The target is a Cthe-2314-like HEPN domain-containing protein from Pseudomonadota.

Target sequence: MSRENASFHQLGVFVYSFQLVEREIEDIIVLLMNTDTEMVAILMSELDLSEKLKTVDVLLARFIDLRRGISEGYKAEFHKLVSRILKLCERRNDLVHSKYDTWQNIDGKLGLLRQNSKLRASKGLREELEEELLPEAFDGDVQSISDCLQELEKYRQRILGWHYDTDDADQRG

Starting minibinder sequence: QDFDSDYKVELILALFEVLIENGVSPKFAKKAFKAFKKEAIKSGEFTEEEFEKLEKALEELFQ

Nothing here was measured in a laboratory: every structure and every effect on binding is a computed prediction.

Is predicted binding tighter or looser after the binder replacements K8R and E39Y? Neither, really. Position 8, in the first helix, keeps its positive charge, while position 39, in the second, trades an acid for an aromatic ring. The binder has no reliable placement on the target before or after, so there are no contacts to compare. The starting design remains the parent sequence, the best so far and the one on which the next round builds.

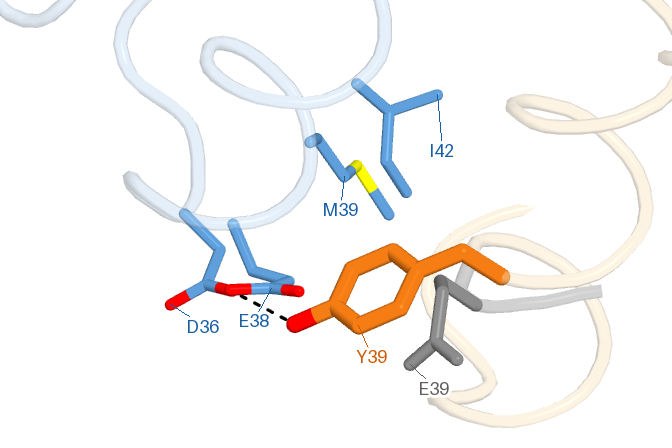
E39Y beside target Asp36, Glu38, Met39 and Ile42, with the old side chain in gray, the new one in orange and target residues in blue. Here and below, any dashes link polar atoms that lie close in one sampled model; the text goes by what most predictions agree on, which may be fewer bonds.

Could K8R with F28T cost the binder some of its grip on the target? No, the modelled grip stays as before. Threonine puts a small polar group in place of a large ring in the second helix, but the binder's position remains uncertain, and the pair is dropped.

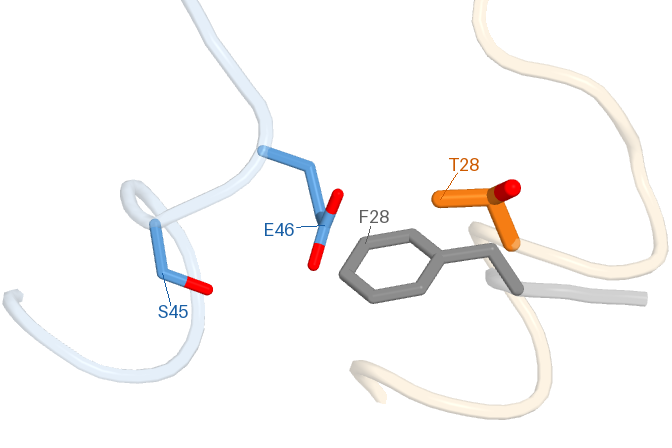
F28T with target Ser45 and Glu46.

Should L11V with L19E be avoided? Not necessarily; the pair is neutral in the prediction. One leucine of the first helix shrinks and another becomes charged, and the parent sequence is retained. With no dependable binding arrangement to disrupt, this says little about whether the leucines matter.

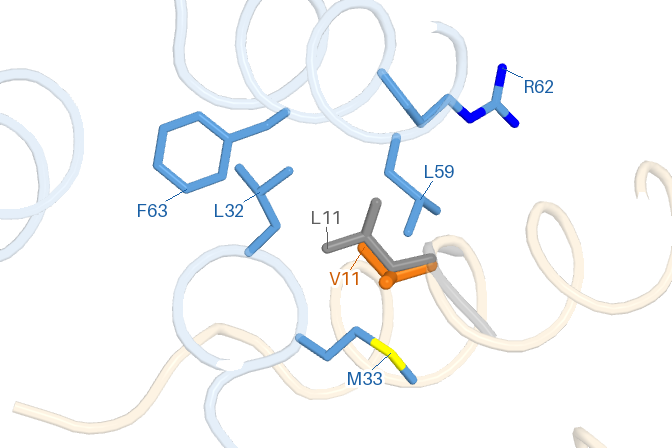
L11V with target Leu32, Met33, Leu59, Arg62 and Phe63.

Does K8R alone make for tighter or looser predicted binding? Neither. Arginine offers more hydrogen-bonding groups than lysine, yet the binder still finds no definite site, and Lys8 stays.

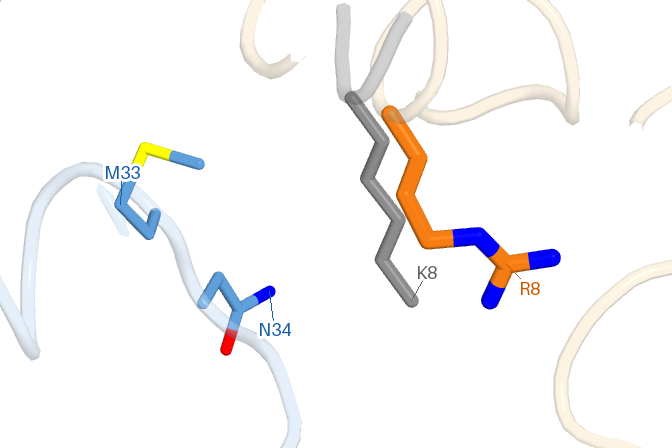
K8R with target Met33 and Asn34.

Could E39Y by itself weaken the binder's hold? No, the computed hold is about the same. Exchanging this negative charge for a ring is not enough to settle the binder on the target, so Glu39 is kept.

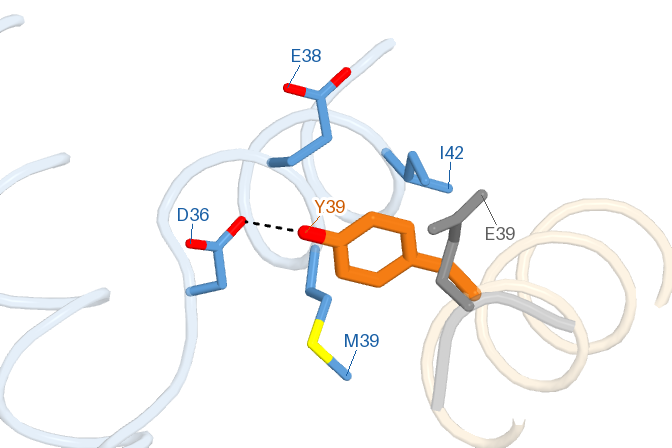
E39Y with target Asp36, Glu38, Met39 and Ile42.

Is V18A a replacement to avoid? Not on this evidence, as predicted binding hardly moves. Alanine trims hydrophobic surface from the first helix, but neither version docks convincingly enough to show what that surface does. The parent sequence is unchanged.

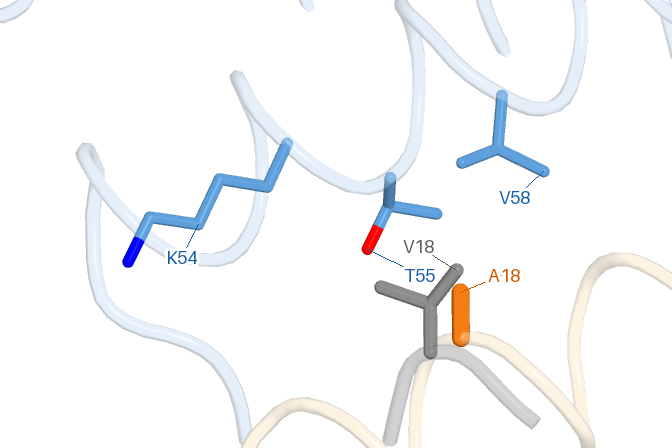
V18A with target Lys54, Thr55 and Val58.

Tighter or looser binding after N22F and E45Y? Tighter, the model predicts, and the binder now takes up a defined position. Its Phe22, in the first helix, lies against target Glu51 and Lys54, whose side chains offer hydrocarbon stretches beneath their charged tips. Its Tyr45, in a loop, rests on target Thr35 and Met39 and forms a hydrogen bond to the backbone of Met33.

The rings plausibly supply anchoring surface that asparagine and glutamate lacked. Because they arrive together, neither can be given the credit alone, and both enter the parent sequence.

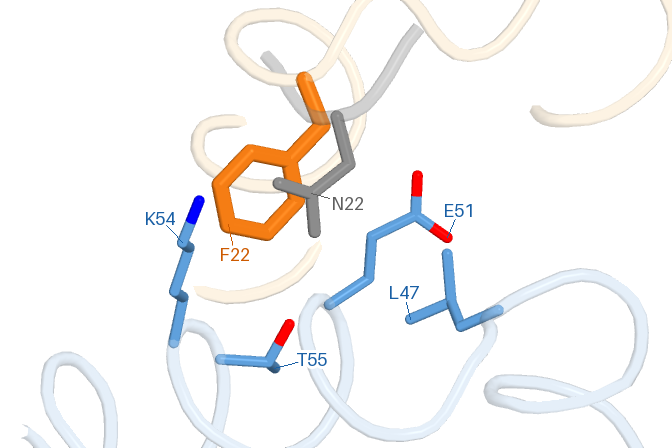
N22F with target Leu47, Glu51, Lys54 and Thr55.

Could E10D with F36Q cost the binder some grip? No, the predicted grip is much as before, although the contacts shift. In the first helix, the shorter Asp10 still meets target Leu66 but lacks the salt bridge that Glu10 makes with target Arg62. In the second, Gln36 keeps the contact with target Met39 but gives up the one Phe36 has with Leu43.

Elsewhere, binder Leu19, Phe22 and Val24 gain contacts with target Leu43, Leu47 and Glu46, respectively. Binder Phe3 leaves target His163, binder Leu15 leaves target Leu43, and Tyr45 loses its hydrogen bond. The gains and losses may roughly cancel, and the pair is not adopted.

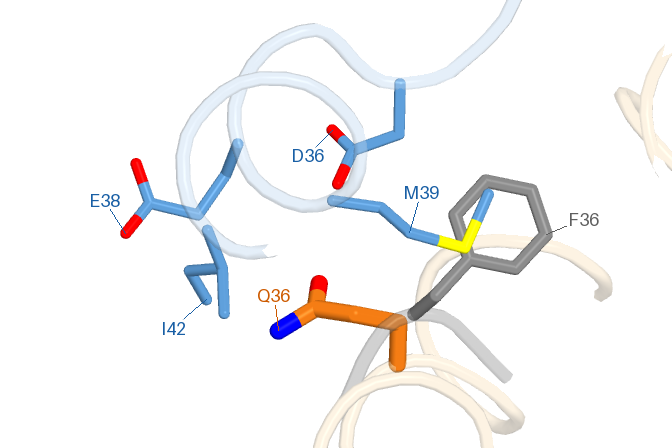
F36Q with target Asp36, Glu38, Met39 and Ile42, the old binder laid onto the new pose.

Should V24K be avoided? No, it boosts predicted binding. Val24, in the loop after the binder's first helix, only grazes target Leu47, whereas lysine reaches target Glu51 and forms a salt bridge. A long, positively charged side chain seems to suit this acidic spot better than a short hydrophobic one. Lys24 is carried forward.

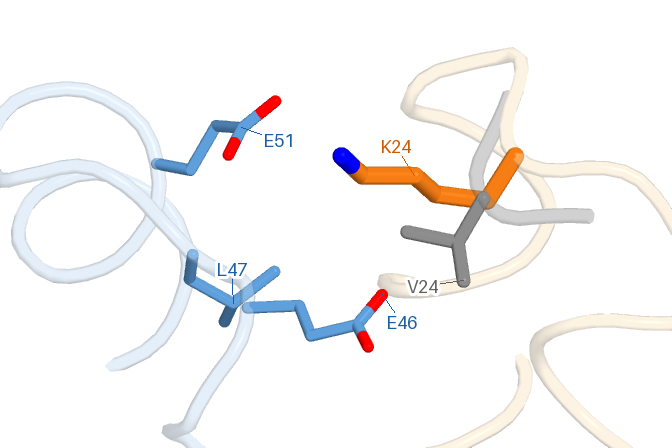
V24K with target Glu46, Leu47 and Glu51.

Does A32I tighten or loosen binding? It tightens it, by a large predicted margin. Ala32, in the binder's second helix, scarcely reaches target Ile42, while isoleucine settles against target Leu43. Binder Leu15 also gains a contact with target Thr55. The likely explanation is that the bigger hydrophobic side chain fills space that alanine left open and helps seat the neighboring helix too. Ile32 joins the parent sequence.

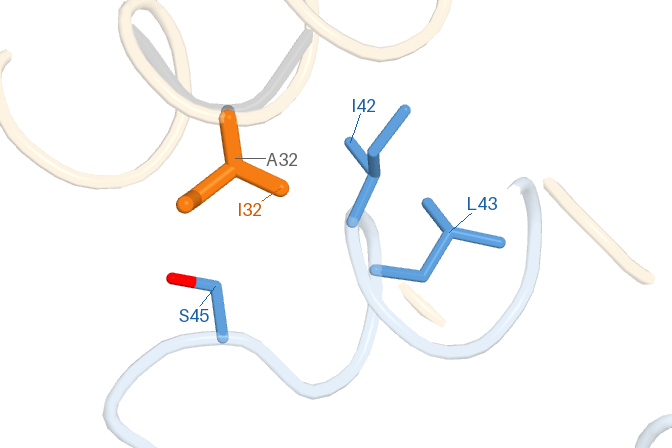
A32I with target Ile42, Leu43 and Ser45.

Could Y7F with K31M loosen the binder's grip? Yes, the modelled grip loosens sharply. Tyr7, in the first helix, lightly brushes target Leu32, Met33, Asn34, Leu66 and His163. Phenylalanine, lacking the hydroxyl, lies instead against target Phe63, Leu66 and Arg67. In the second helix, Lys31 has a salt bridge to target Glu46, whereas Met31 makes no lasting contact.

Losing the charge pair may be costly, and so may losing the hydroxyl, but this round cannot separate the two. Both replacements are rejected.

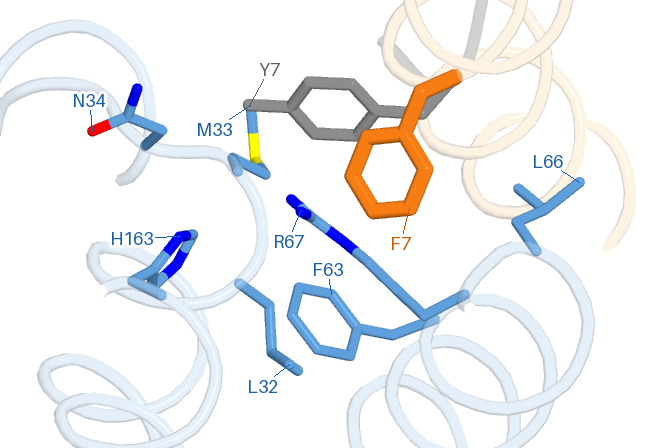
Y7F with target Leu32, Met33, Asn34, Phe63, Leu66, Arg67 and His163.

Is V18L best avoided? No, it improves computed binding. Both valine and leucine sit against target Thr55 and Val58, and the only new feature is that binder Glu39 comes close to the like-charged target Asp36, so the contacts do not explain the gain. Leucine may fill the same site more snugly, and it generally favors a helix more than valine does. The earlier neutral result for alanine came before the binder had a defined position and is a weak comparison. Leu18 is kept.

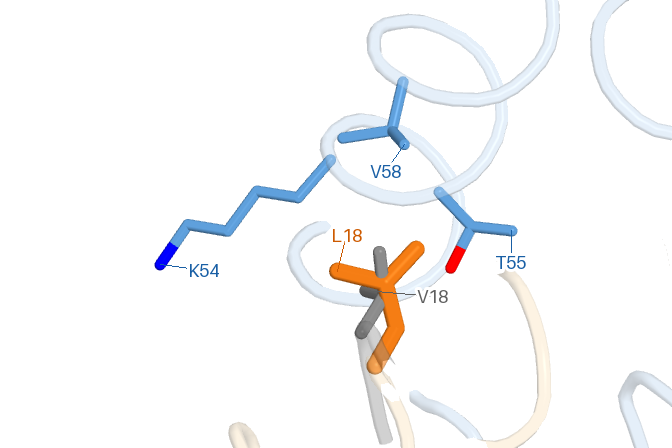
V18L with target Lys54, Thr55 and Val58.

Tighter or looser binding after E39Y in the current parent sequence? Neither, according to the prediction. Binder Glu39 lies against target Glu38, Met39 and Ile42, with its negative charge near those of Asp36 and Glu38. Tyrosine keeps that packing, removes the repulsion, and both touches and hydrogen-bonds to Asp36. The chemistry looks better, so the contacts leave the flat result unexplained. Glu39 stays.

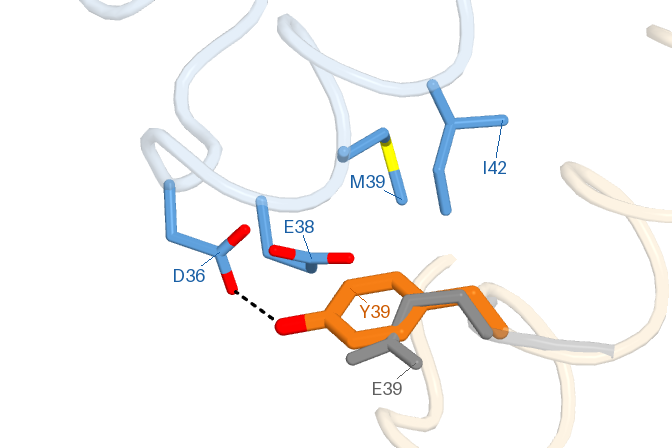
E39Y with target Asp36, Glu38, Met39 and Ile42.

Could I12A cost the binder some of its hold? No, the expected hold stays about level. Ile12, in the first helix, rests on target Met33, which alanine only just reaches. That contact appears to contribute little, but trimming it brings no advantage, and Ile12 remains.

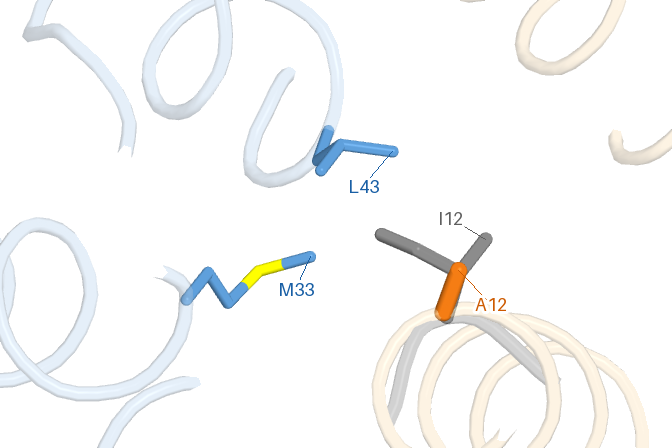
I12A with target Met33 and Leu43.

Should I12E with I32M be avoided? Yes, predicted binding drops steeply. Binder Glu12 still touches target Met33, and binder Met32 keeps the contact with target Leu43 while adding Ile42. The losses show up nearby in the first helix, where Leu11 parts from target Leu59 and Leu15 from target Thr55.

Since alanine is tolerated at position 12, the trouble is unlikely to be simply the absence of isoleucine there. A charge pressed against methionine may be unfavorable, or the unbranched Met32 may seat the helices differently. Neither replacement is tested alone, and both are discarded.

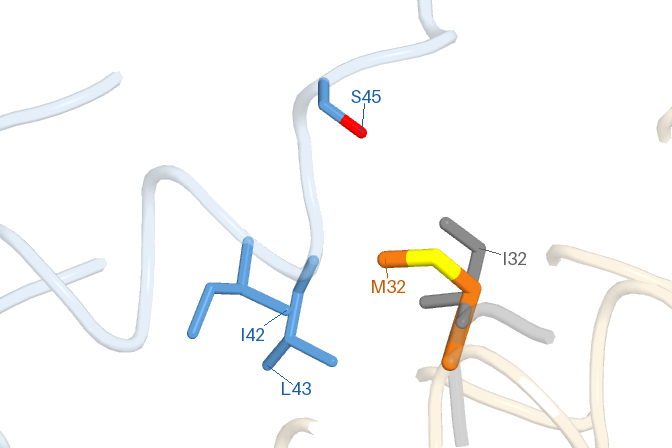
I32M with target Ile42, Leu43 and Ser45.

Is binding tighter or looser with F62L? Neither, in the model. Position 62 is in the binder's third helix, and neither side chain has a persistent contact with the target, which probably explains the indifference. The parent sequence keeps Phe62.

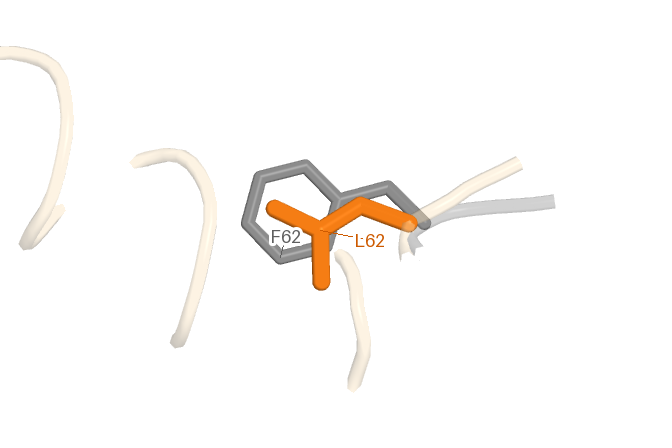
F62L, with no target residue close enough to be drawn.

Could F28L with S43K cost the binder some grip? No, the predicted grip tightens. Both positions are in the second helix. Leu28 lies against target Glu46, as Phe28 did. Ser43 hardly touches target Met39, but Lys43 stretches along Asp36 and Met39 and forms salt bridges with Asp36 and Glu38.

Binder Lys24 also gains a hydrogen bond to the backbone of target Glu46, binder Ile32 shifts from target Leu43 to Glu46, and binder Glu39 is no longer close to the charge of target Asp36. Lysine's match to the acidic patch is an appealing explanation, though Leu28 may share in the gain. Both are adopted.

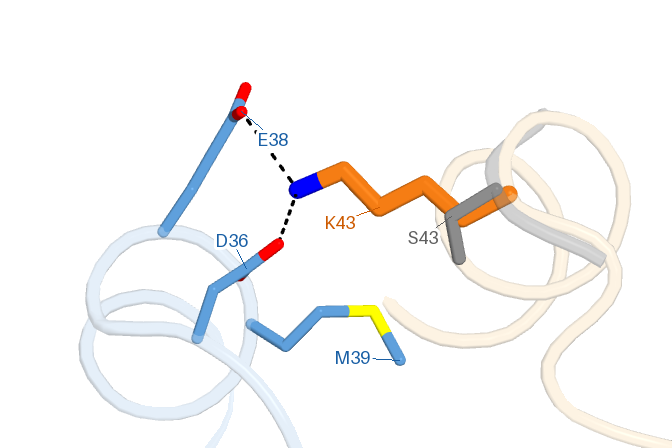
S43K with target Asp36, Glu38 and Met39.

That design is the best overall. It carries V18L, N22F, V24K, F28L, A32I, S43K and E45Y, has a confidently modelled interface, and is predicted to bind far better than the start.

Final sequence: QDFDSDYKVELILALFELLIEFGKSPKLAKKIFKAFKKEAIKKGYFTEEEFEKLEKALEELFQ

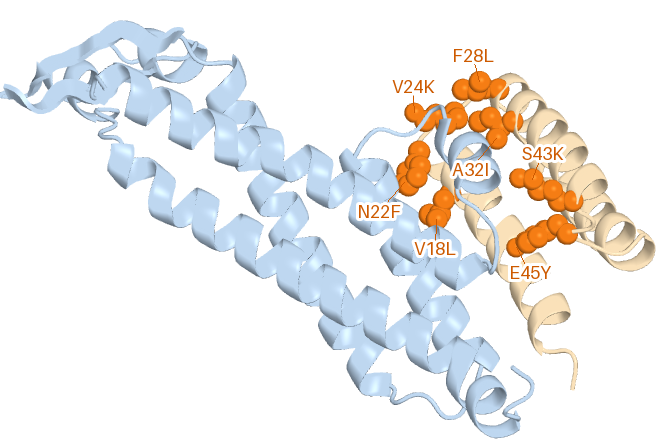
The whole final complex, with the target in pale blue, the binder in pale orange and the side chains that differ from the start as orange spheres.

The predictions favor a binder whose first helix lays hydrophobic side chains along the target. Binder Leu11 meets target Leu32, Leu59, Arg62 and Phe63; Leu15 meets Met33, Leu43 and Met44; Leu18 meets Thr55 and Val58; and Phe16 and Leu19 cover Leu43 and Leu47, respectively. Aromatic rings flank this strip, with binder Phe22 on target Leu47, Glu51 and Lys54, and binder Tyr7 on target Phe63 and Leu66. Binder Tyr7 and Tyr45 also hydrogen-bond to the target backbone at Leu32 and Met33, respectively. In the second helix, Phe36 covers target Met39 and Leu43, and position 32 does much better with isoleucine than with alanine.

Near the target's acidic residues, the predictions favor long, positive side chains: binder Lys24 for Glu51 and, on less isolated evidence, binder Lys43 for Asp36 and Glu38. They show little preference between isoleucine and alanine at binder position 12, glutamate and tyrosine at 39, or phenylalanine and leucine at 62. They argue against combining Y7F with K31M, or I12E with I32M, so it is prudent to keep the tyrosine at 7, the lysine at 31 and the isoleucine at 32, and to leave position 12 uncharged.